Q: An isoleucine sits on a loop of the target, with charged residues on the helices nearby. The target is large ribosomal subunit protein eL18 from Candidatus Thermoplasmatota, possibly just one domain of it.

Target sequence: MKKSNPQITELIDYLYESAEKHGADIWKAVAKKLEKPSRNWAEVNVEKIAKHLNEGETALVTGKVLGDGIASKMEVAAINFSEQARKKIEEAGGKCYSLREIVDKNPKGKGIRIIGG

Starting 78-residue minibinder: GPMTLEELKKKHPDSYRIFANNKPKFVKKVRKLFPSFSEEEAKELFDYAATILIPASEAGSKAASKMIDLIIKLANQP

Folding the sequences together gives this model.
């Protein structure tokens, strides 16, 4: 039940703090998803992200992004990216972010779409 | 046999849409690299590639999947 990875517990704390500081309930929603056991976190392929992402949005995956399928130009934040996923996203002109980075870049969470597995 | 663009759009609508988002940049890049290509010739090249590569990739061809990735990479290079 309790997270043993201090980087994840610090991230969860940061998300809750950011939600309060910026009035952005999305970070609280992300934190709650990350409190689940890590084996239950999302694993989402780049093509699924591309299918569900609207123009101008940033994808947020509460877990790992995998590299199967066709990627398009998109900005994606996640816990982790497979080597193939990162390569496909970047080569399509997109950008990969950590969750910490996307909170810092977009504190109010505007235009973020949470995509699950 | 060879698939038409209209058949591709019906059979693989999401893959087509995702791939086709790269068409304007591909056309611009091909014309920059190969100035003898007209806009229409570059568009035809992209559409033809889609009609061959997307069905082959969906059927499991790794070579087709790699070529799709390379076309997208080319379109998005500065």
């Amino acid at each position: 039940m309790k997270k043993s990875n201090p980087q994840i517990t610090e991230l969860i704390d940061y998300l809750y703090e950011s939600a309060e500081k910026h009035g952005a309930d999305i970070w609280k929603a992300v934190a709650k998803k990350l409190e689940k056991p890590s084996r239950n976190w999302a694993e989402v392929n780049v093509e699924k992200i591309a299918k569900h992402l609207n123009e101008g949005e940033t994808a947020l995956v509460t877990g790992k992004v995998l590299g199967d399928g066709i990627a398009s130009k998109m900005e994606v934040a996640a816990i982790n990216f497979s080597e193939q996923a990162r390569k496909k996203i970047e080569e399509a002109g997109g950008k990969c972010y950590s969750l910490r980075e996307i909170v810092d870049k977009n504190p109010k969470g505007k235009g973020i779409r949470i995509i699950g597995g | 046999g060879p698939m038409t663009l209209e058949e591709l759009k019906k059979k693989h609508p999401d893959s087509y849409r995702i791939f086709a988002n790269n068409k304007p940049k591909f056309v611009k890049k091909v014309r920059k690299l190969f100035p003898s290509f007209s806009e229409e010739e570059a568009k035809e090249l992209f559409d033809y590639a889609a009609t061959i590569l997307i069905p082959a990739s969906e059927a499991g061809s790794k070579a087709a999947s790699k070529m799709i990735d390379l076309i997208i990479k080319l379109a998005n290079q500065p």

How do the two meet?

A: The binder's second and fourth helices lie against that residue, Ile70, and its surroundings, with Glu47, Ala50 and Lys51 on one target helix and Lys88, Glu91 and Ala92 on another. All structures and outcomes here are computed, with predicted interface quality standing in for measured affinity.

Q: The first round mutates the binder with E58P, I68P and K73E. Glu58 is near the target's Glu47, Ile68 packs against Ile70, and Lys73 forms a salt bridge with Glu91. What happens?

A: The predicted effect is strongly negative, and no reliable complex emerges. Prolines probably disrupt both helices, and Glu73 would face a like charge.

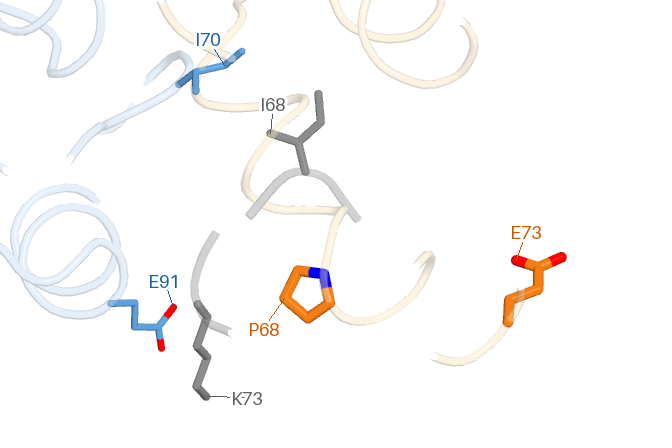
K73E and I68P overlaid on the earlier pose near Ile70 and Glu91, with old side chains gray, new ones orange and target residues blue. The close-ups each come from a single predicted structure, whose polar contacts are dashed; only those that persist from model to model count as bonds in the text.

Q: What about D14E, R17E and I72L? Asp14 rests against the target's Lys51, Arg17 hydrogen-bonds to that lysine's backbone, and Ile72 contacts Ala92.

A: This variant is far inferior by the score. Its placement is uncertain, so contacts cannot single out a cause.

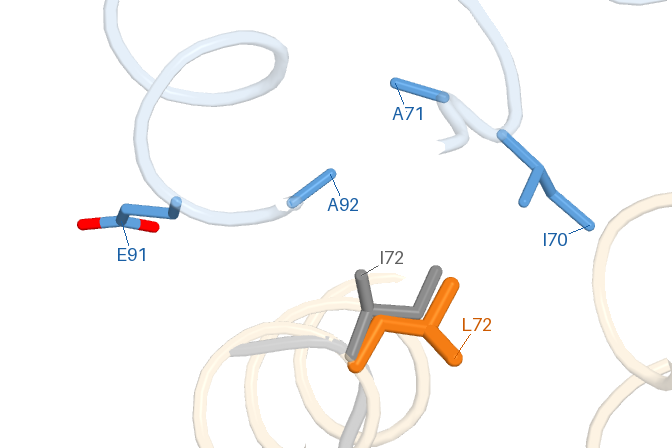
I72L overlaid on the earlier pose, beside the target's Ile70, Glu91 and Ala92.

Q: Next come F19Y, E58L and I68L. Phe19 grazes the target's Ile70, Ile68 packs against it, and Glu58 is near Glu47.

A: They come out behind in the prediction. Tyr19 and Leu68 both contact Ile70, Leu58 has no lasting partner, and the binder's Asp69 stops packing against Lys88. Several contacts appear elsewhere, so the loss has no clear explanation.

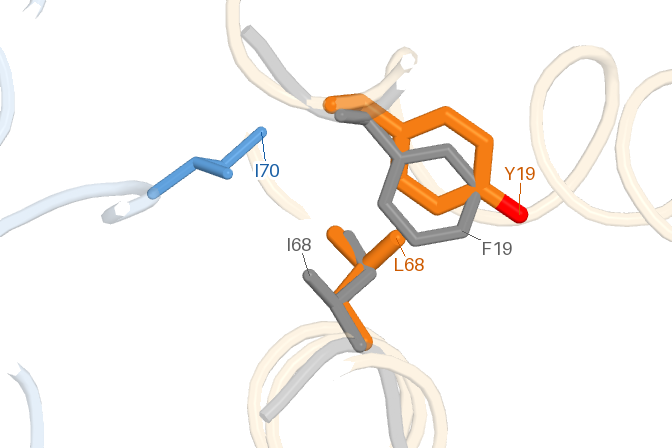
I68L and F19Y around the target's Ile70.

Q: And I72Q alone, replacing the isoleucine against the target's Ala92?

A: It is predicted to be highly deleterious, with no dependable pose. Alanine's methyl group likely suits a hydrocarbon neighbor better than a polar amide.

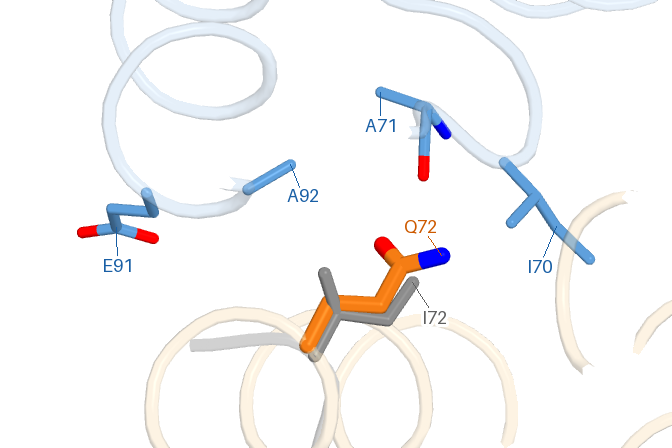
I72Q overlaid on the earlier pose, near the target's Ile70, Glu91 and Ala92.

Q: Take N21Q, E58R and D69Q. Asn21 has no regular partner, Glu58 is near the target's Glu47, and Asp69 forms a salt bridge with Lys88.

A: This is a much better predicted binder and becomes the parent sequence. Arg58 pairs with Glu47, Gln21 brushes Ser72, and Gln69 still lies against Lys88, though the salt bridges to Lys88 and Glu91 go. Turning repulsion into attraction at 58 plausibly helps, but no mutation is isolated.

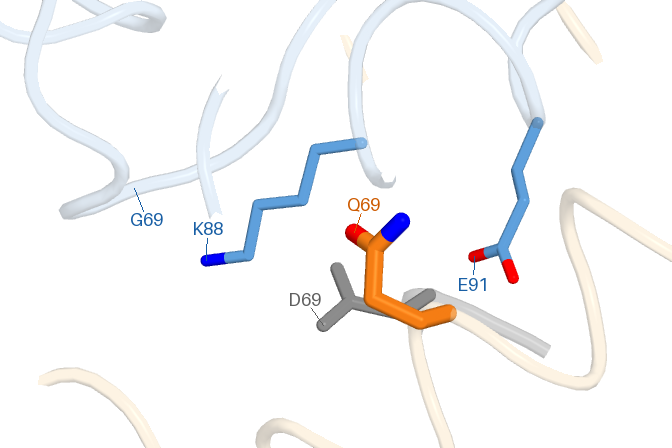
D69Q with the target's Gly69, Lys88 and Glu91.

Q: How do D14L, S15D and I54V fare? Asp14 now forms a salt bridge with the target's Lys51, Ser15 hydrogen-bonds to Glu47, and Ile54 just reaches Ile70.

A: The predicted effect is negative. Leu14 touches Lys51 without pairing charges, Val54 falls short of Ile70, and Asp15 pairs with Lys51 but sits near Glu47. That repulsion may outweigh the new bridge.

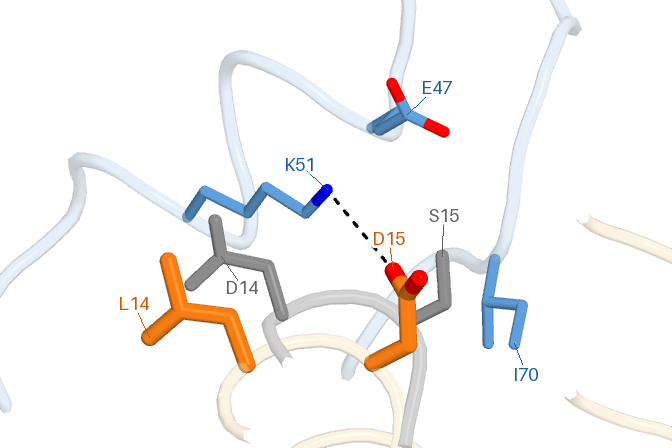
S15D and D14L near the target's Glu47, Lys51 and Ile70.

Q: What does I18M do? Ile18 nestles among the target's Glu47, Ala50, Ile70 and Ser72.

A: It comes out far behind in the prediction. Met18 keeps Ala50 and Ile70 and gains Lys51, but loses Glu47 and Ser72. A flexible, unbranched chain probably fills this spot less snugly.

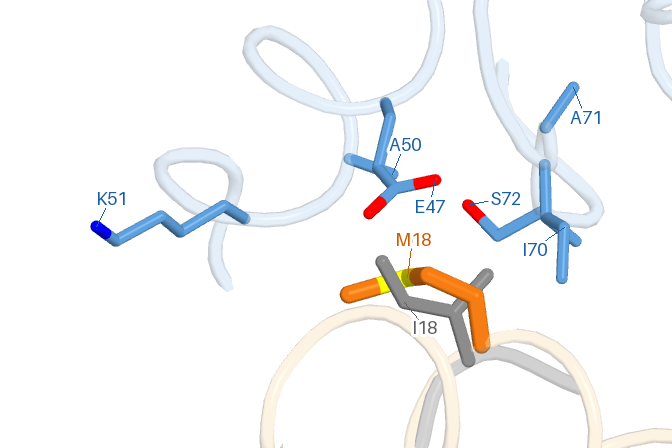
I18M among the target's Glu47, Ala50, Lys51, Ile70 and Ser72.

Q: Now R17I and I68V. Arg17 skims the target's Ala50 and Lys51, while Ile68 packs against Ile70.

A: The pair is inferior by the score. Ile17 makes no lasting contact, and Val68 still meets Ile70. The smaller valine may cover it less well, though either mutation could be responsible.

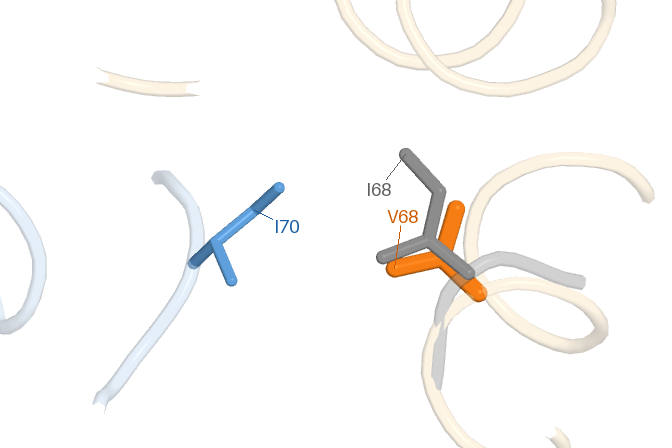
I68V next to the target's Ile70.

Q: What of N22F, where the asparagine has no consistent target contact?

A: It is predicted to be beneficial and joins the parent sequence. Phe22 lies against the target's Ser72 and Ala92, so the ring probably fills unused space between loop and helix. The binder's Asn76 also gains hydrogen bonds to the backbone of Glu91 and Ala92, while its Lys73 leaves Glu91.

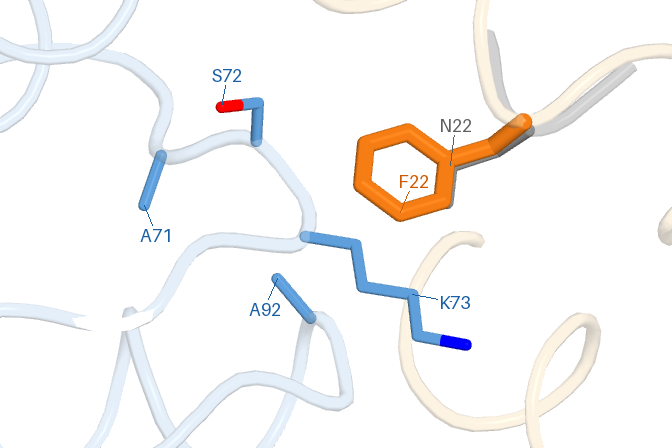
N22F with the target's Ala71, Ser72, Lys73 and Ala92.

Q: Then R17K and L74F? Arg17 lightly touches the target's Ala50 and Lys51, and Leu74 has no stable contact.

A: The prediction is essentially neutral, so the parent sequence stays. Neither new side chain engages the target, suggesting that arginine's light touch is dispensable.

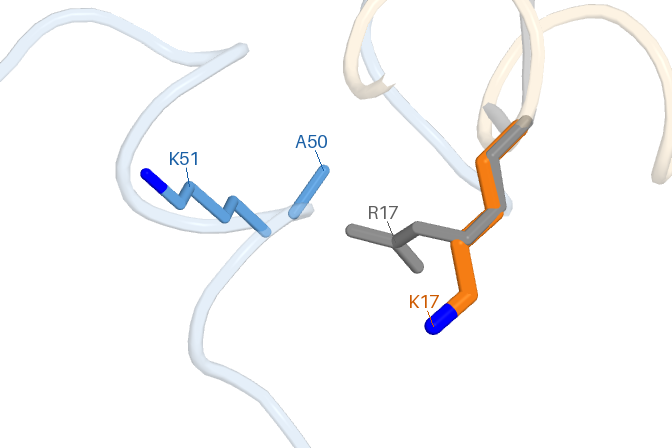
R17K near the target's Ala50 and Lys51.

Q: Consider R17M and F19R. Arg17 still skims the target's Ala50 and Lys51, and Phe19 grazes Ile70.

A: The result is a far poorer predicted binder, without a trustworthy pose. A charge beside nonpolar Ile70 is a plausible cause, but Met17 cannot be excluded.

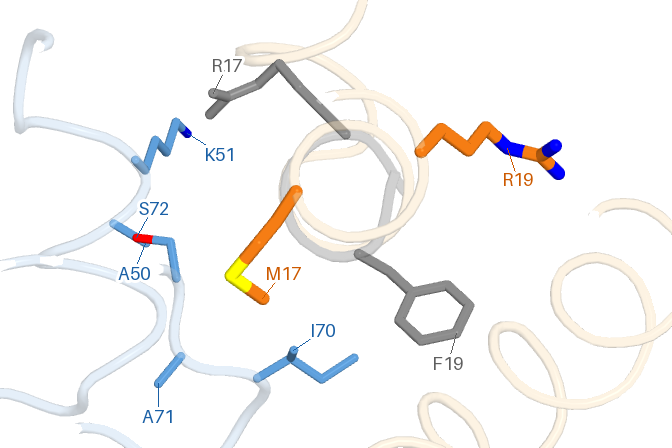
R17M and F19R overlaid on the earlier pose, near the target's Ala50, Lys51 and Ile70.

Q: And S15A with I18L? Ser15 hydrogen-bonds to the target's Glu47, and Ile18 contacts Glu47, Ala50, Ile70 and Ser72.

A: The score hardly moves, and neither is kept. Ala15 gives up the hydrogen bond and brushes Ile70. Leu18 retains every partner except Ser72, so a branched hydrocarbon may be what matters there.

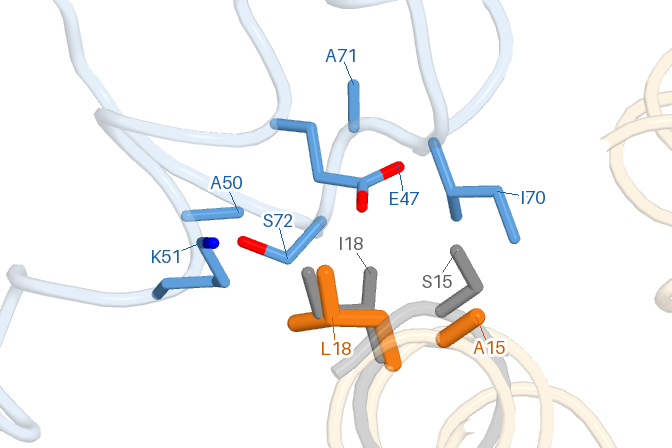
I18L and S15A among the target's Glu47, Ala50, Ile70 and Ser72.

Q: This round pairs R17K with F37M. Arg17 has its faint contacts with the target's Ala50 and Lys51, and Phe37, in a binder loop, has no steady ones.

A: The variant is superior by the score and becomes the parent sequence. Neither new residue holds a target contact, but the binder's Phe19 now packs against Ile70. R17K was neutral alongside L74F, which hints at an indirect effect of Met37 without establishing it.

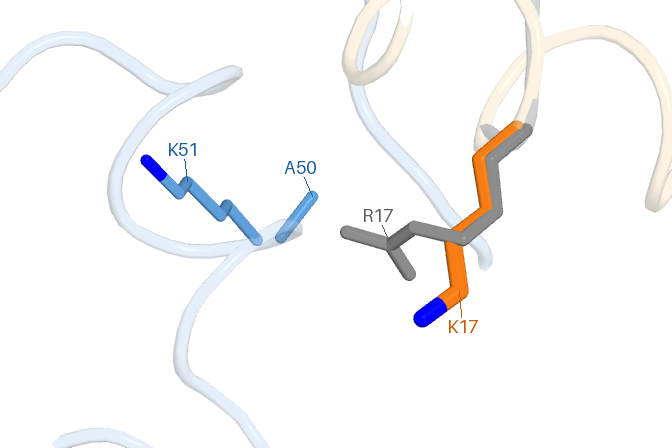
R17K beside the target's Ala50 and Lys51.

Q: What follows from D14N, F22Y and Q69E? Asp14 pairs with the target's Lys51, Phe22 covers Ser72 and Ala92, and Gln69 contacts Lys88 and hydrogen-bonds to Glu91.

A: Together they are predicted to be severely deleterious, leaving no credible pose. A lost salt bridge, a crowded hydroxyl or a negative charge near Glu91 could each contribute.

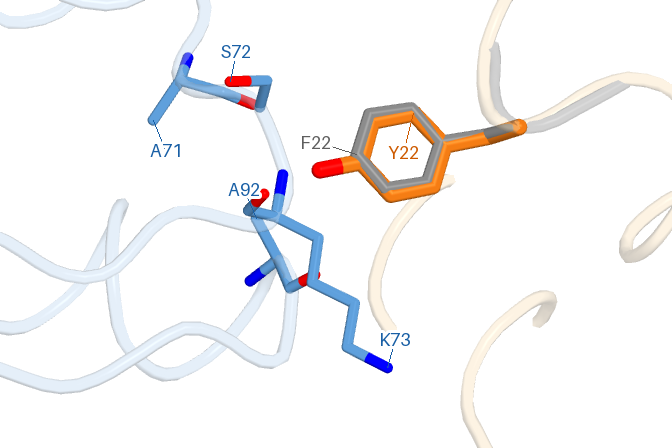
F22Y overlaid on the earlier pose, by the target's Ser72, Lys73 and Ala92.

Q: How about S57R, R58D and Q69D? Ser57 has no regular partner, Arg58 now pairs with the target's Asp68, and Gln69 meets Lys88 and Glu91.

A: They fall far behind in the prediction. Arg57 reaches Glu47 and Ile70, and salt bridges to Lys88 and Glu91 return, but Asp58 has no partner and Phe19 stops packing against Ile70. Extra salt bridges apparently do not make up for those losses.

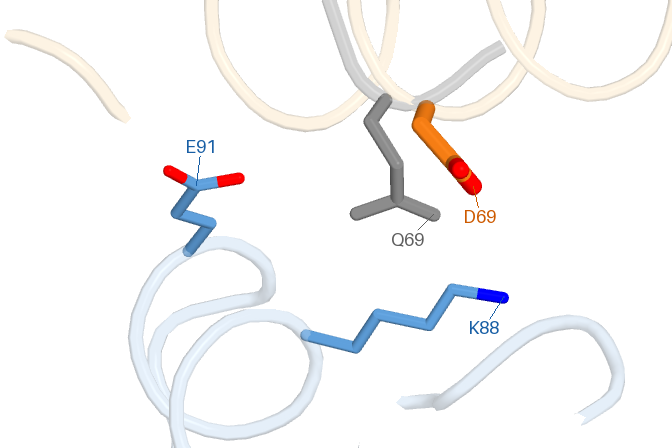
Q69D with the target's Lys88 and Glu91.

Q: What about I68M alone, changing the isoleucine against the target's Ile70?

A: It gives a poorer predicted binder. Met68 keeps the contact, so the difference may lie in isoleucine's shape and rigidity.

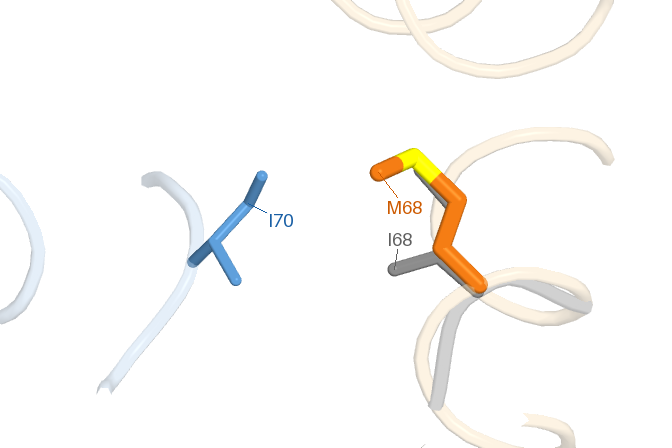
I68M against the target's Ile70.

Q: And K11R, R58L and Q69S? Lys11 has no lasting contact, Arg58 pairs with the target's Asp68, and Gln69 meets Lys88 and Glu91.

A: The predicted effect is large and negative. Arg11 and Leu58 find no partners, Ser69 only skims Lys88 and Glu91, and Phe19 loses its packing on Ile70. Giving up both the salt bridge and glutamine's reach probably accounts for much of it.

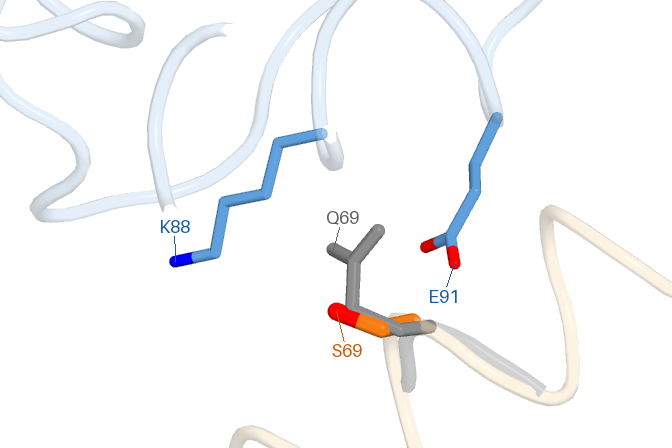
Q69S near the target's Lys88 and Glu91.

Q: Which design is best overall?

A: The parent sequence carrying R17K, N21Q, N22F, F37M, E58R and D69Q. It is far superior to the start by the score, and its interface is confidently predicted.

Final sequence: GPMTLEELKKKHPDSYKIFAQFKPKFVKKVRKLFPSMSEEEAKELFDYAATILIPASRAGSKAASKMIQLIIKLANQP

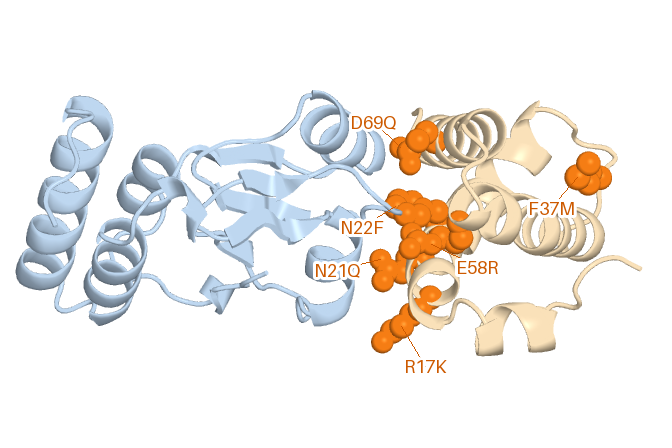
The final complex, with the target pale blue, the binder pale orange and side chains that differ from the start as orange spheres.

Q: What does this target want from a binder?

A: The predictions favor a nonpolar center. The binder's Ile18, Phe19 and Ile68 surround the target's Ile70, Phe22 spans Ser72 and Ala92, and Ile72 rests on Ala92. Leucine appears tolerable at 18.

Around that center, they favor matched polar partners: Asp14 for the target's Lys51, Ser15 for Glu47 (though alanine seems acceptable), Arg58 for Asp68 or Glu47, Gln69 for Lys88 and Glu91, and Asn76 for the backbone of Glu91 and Ala92. These preferences rest mostly on modelled contacts and combined mutations.

Single mutations argue against methionine at 18 or 68 and glutamine at 72. Less directly, the predictions discourage helix prolines, a charge at 19, and acidic residues at 15 or 58, close to the target's own acids.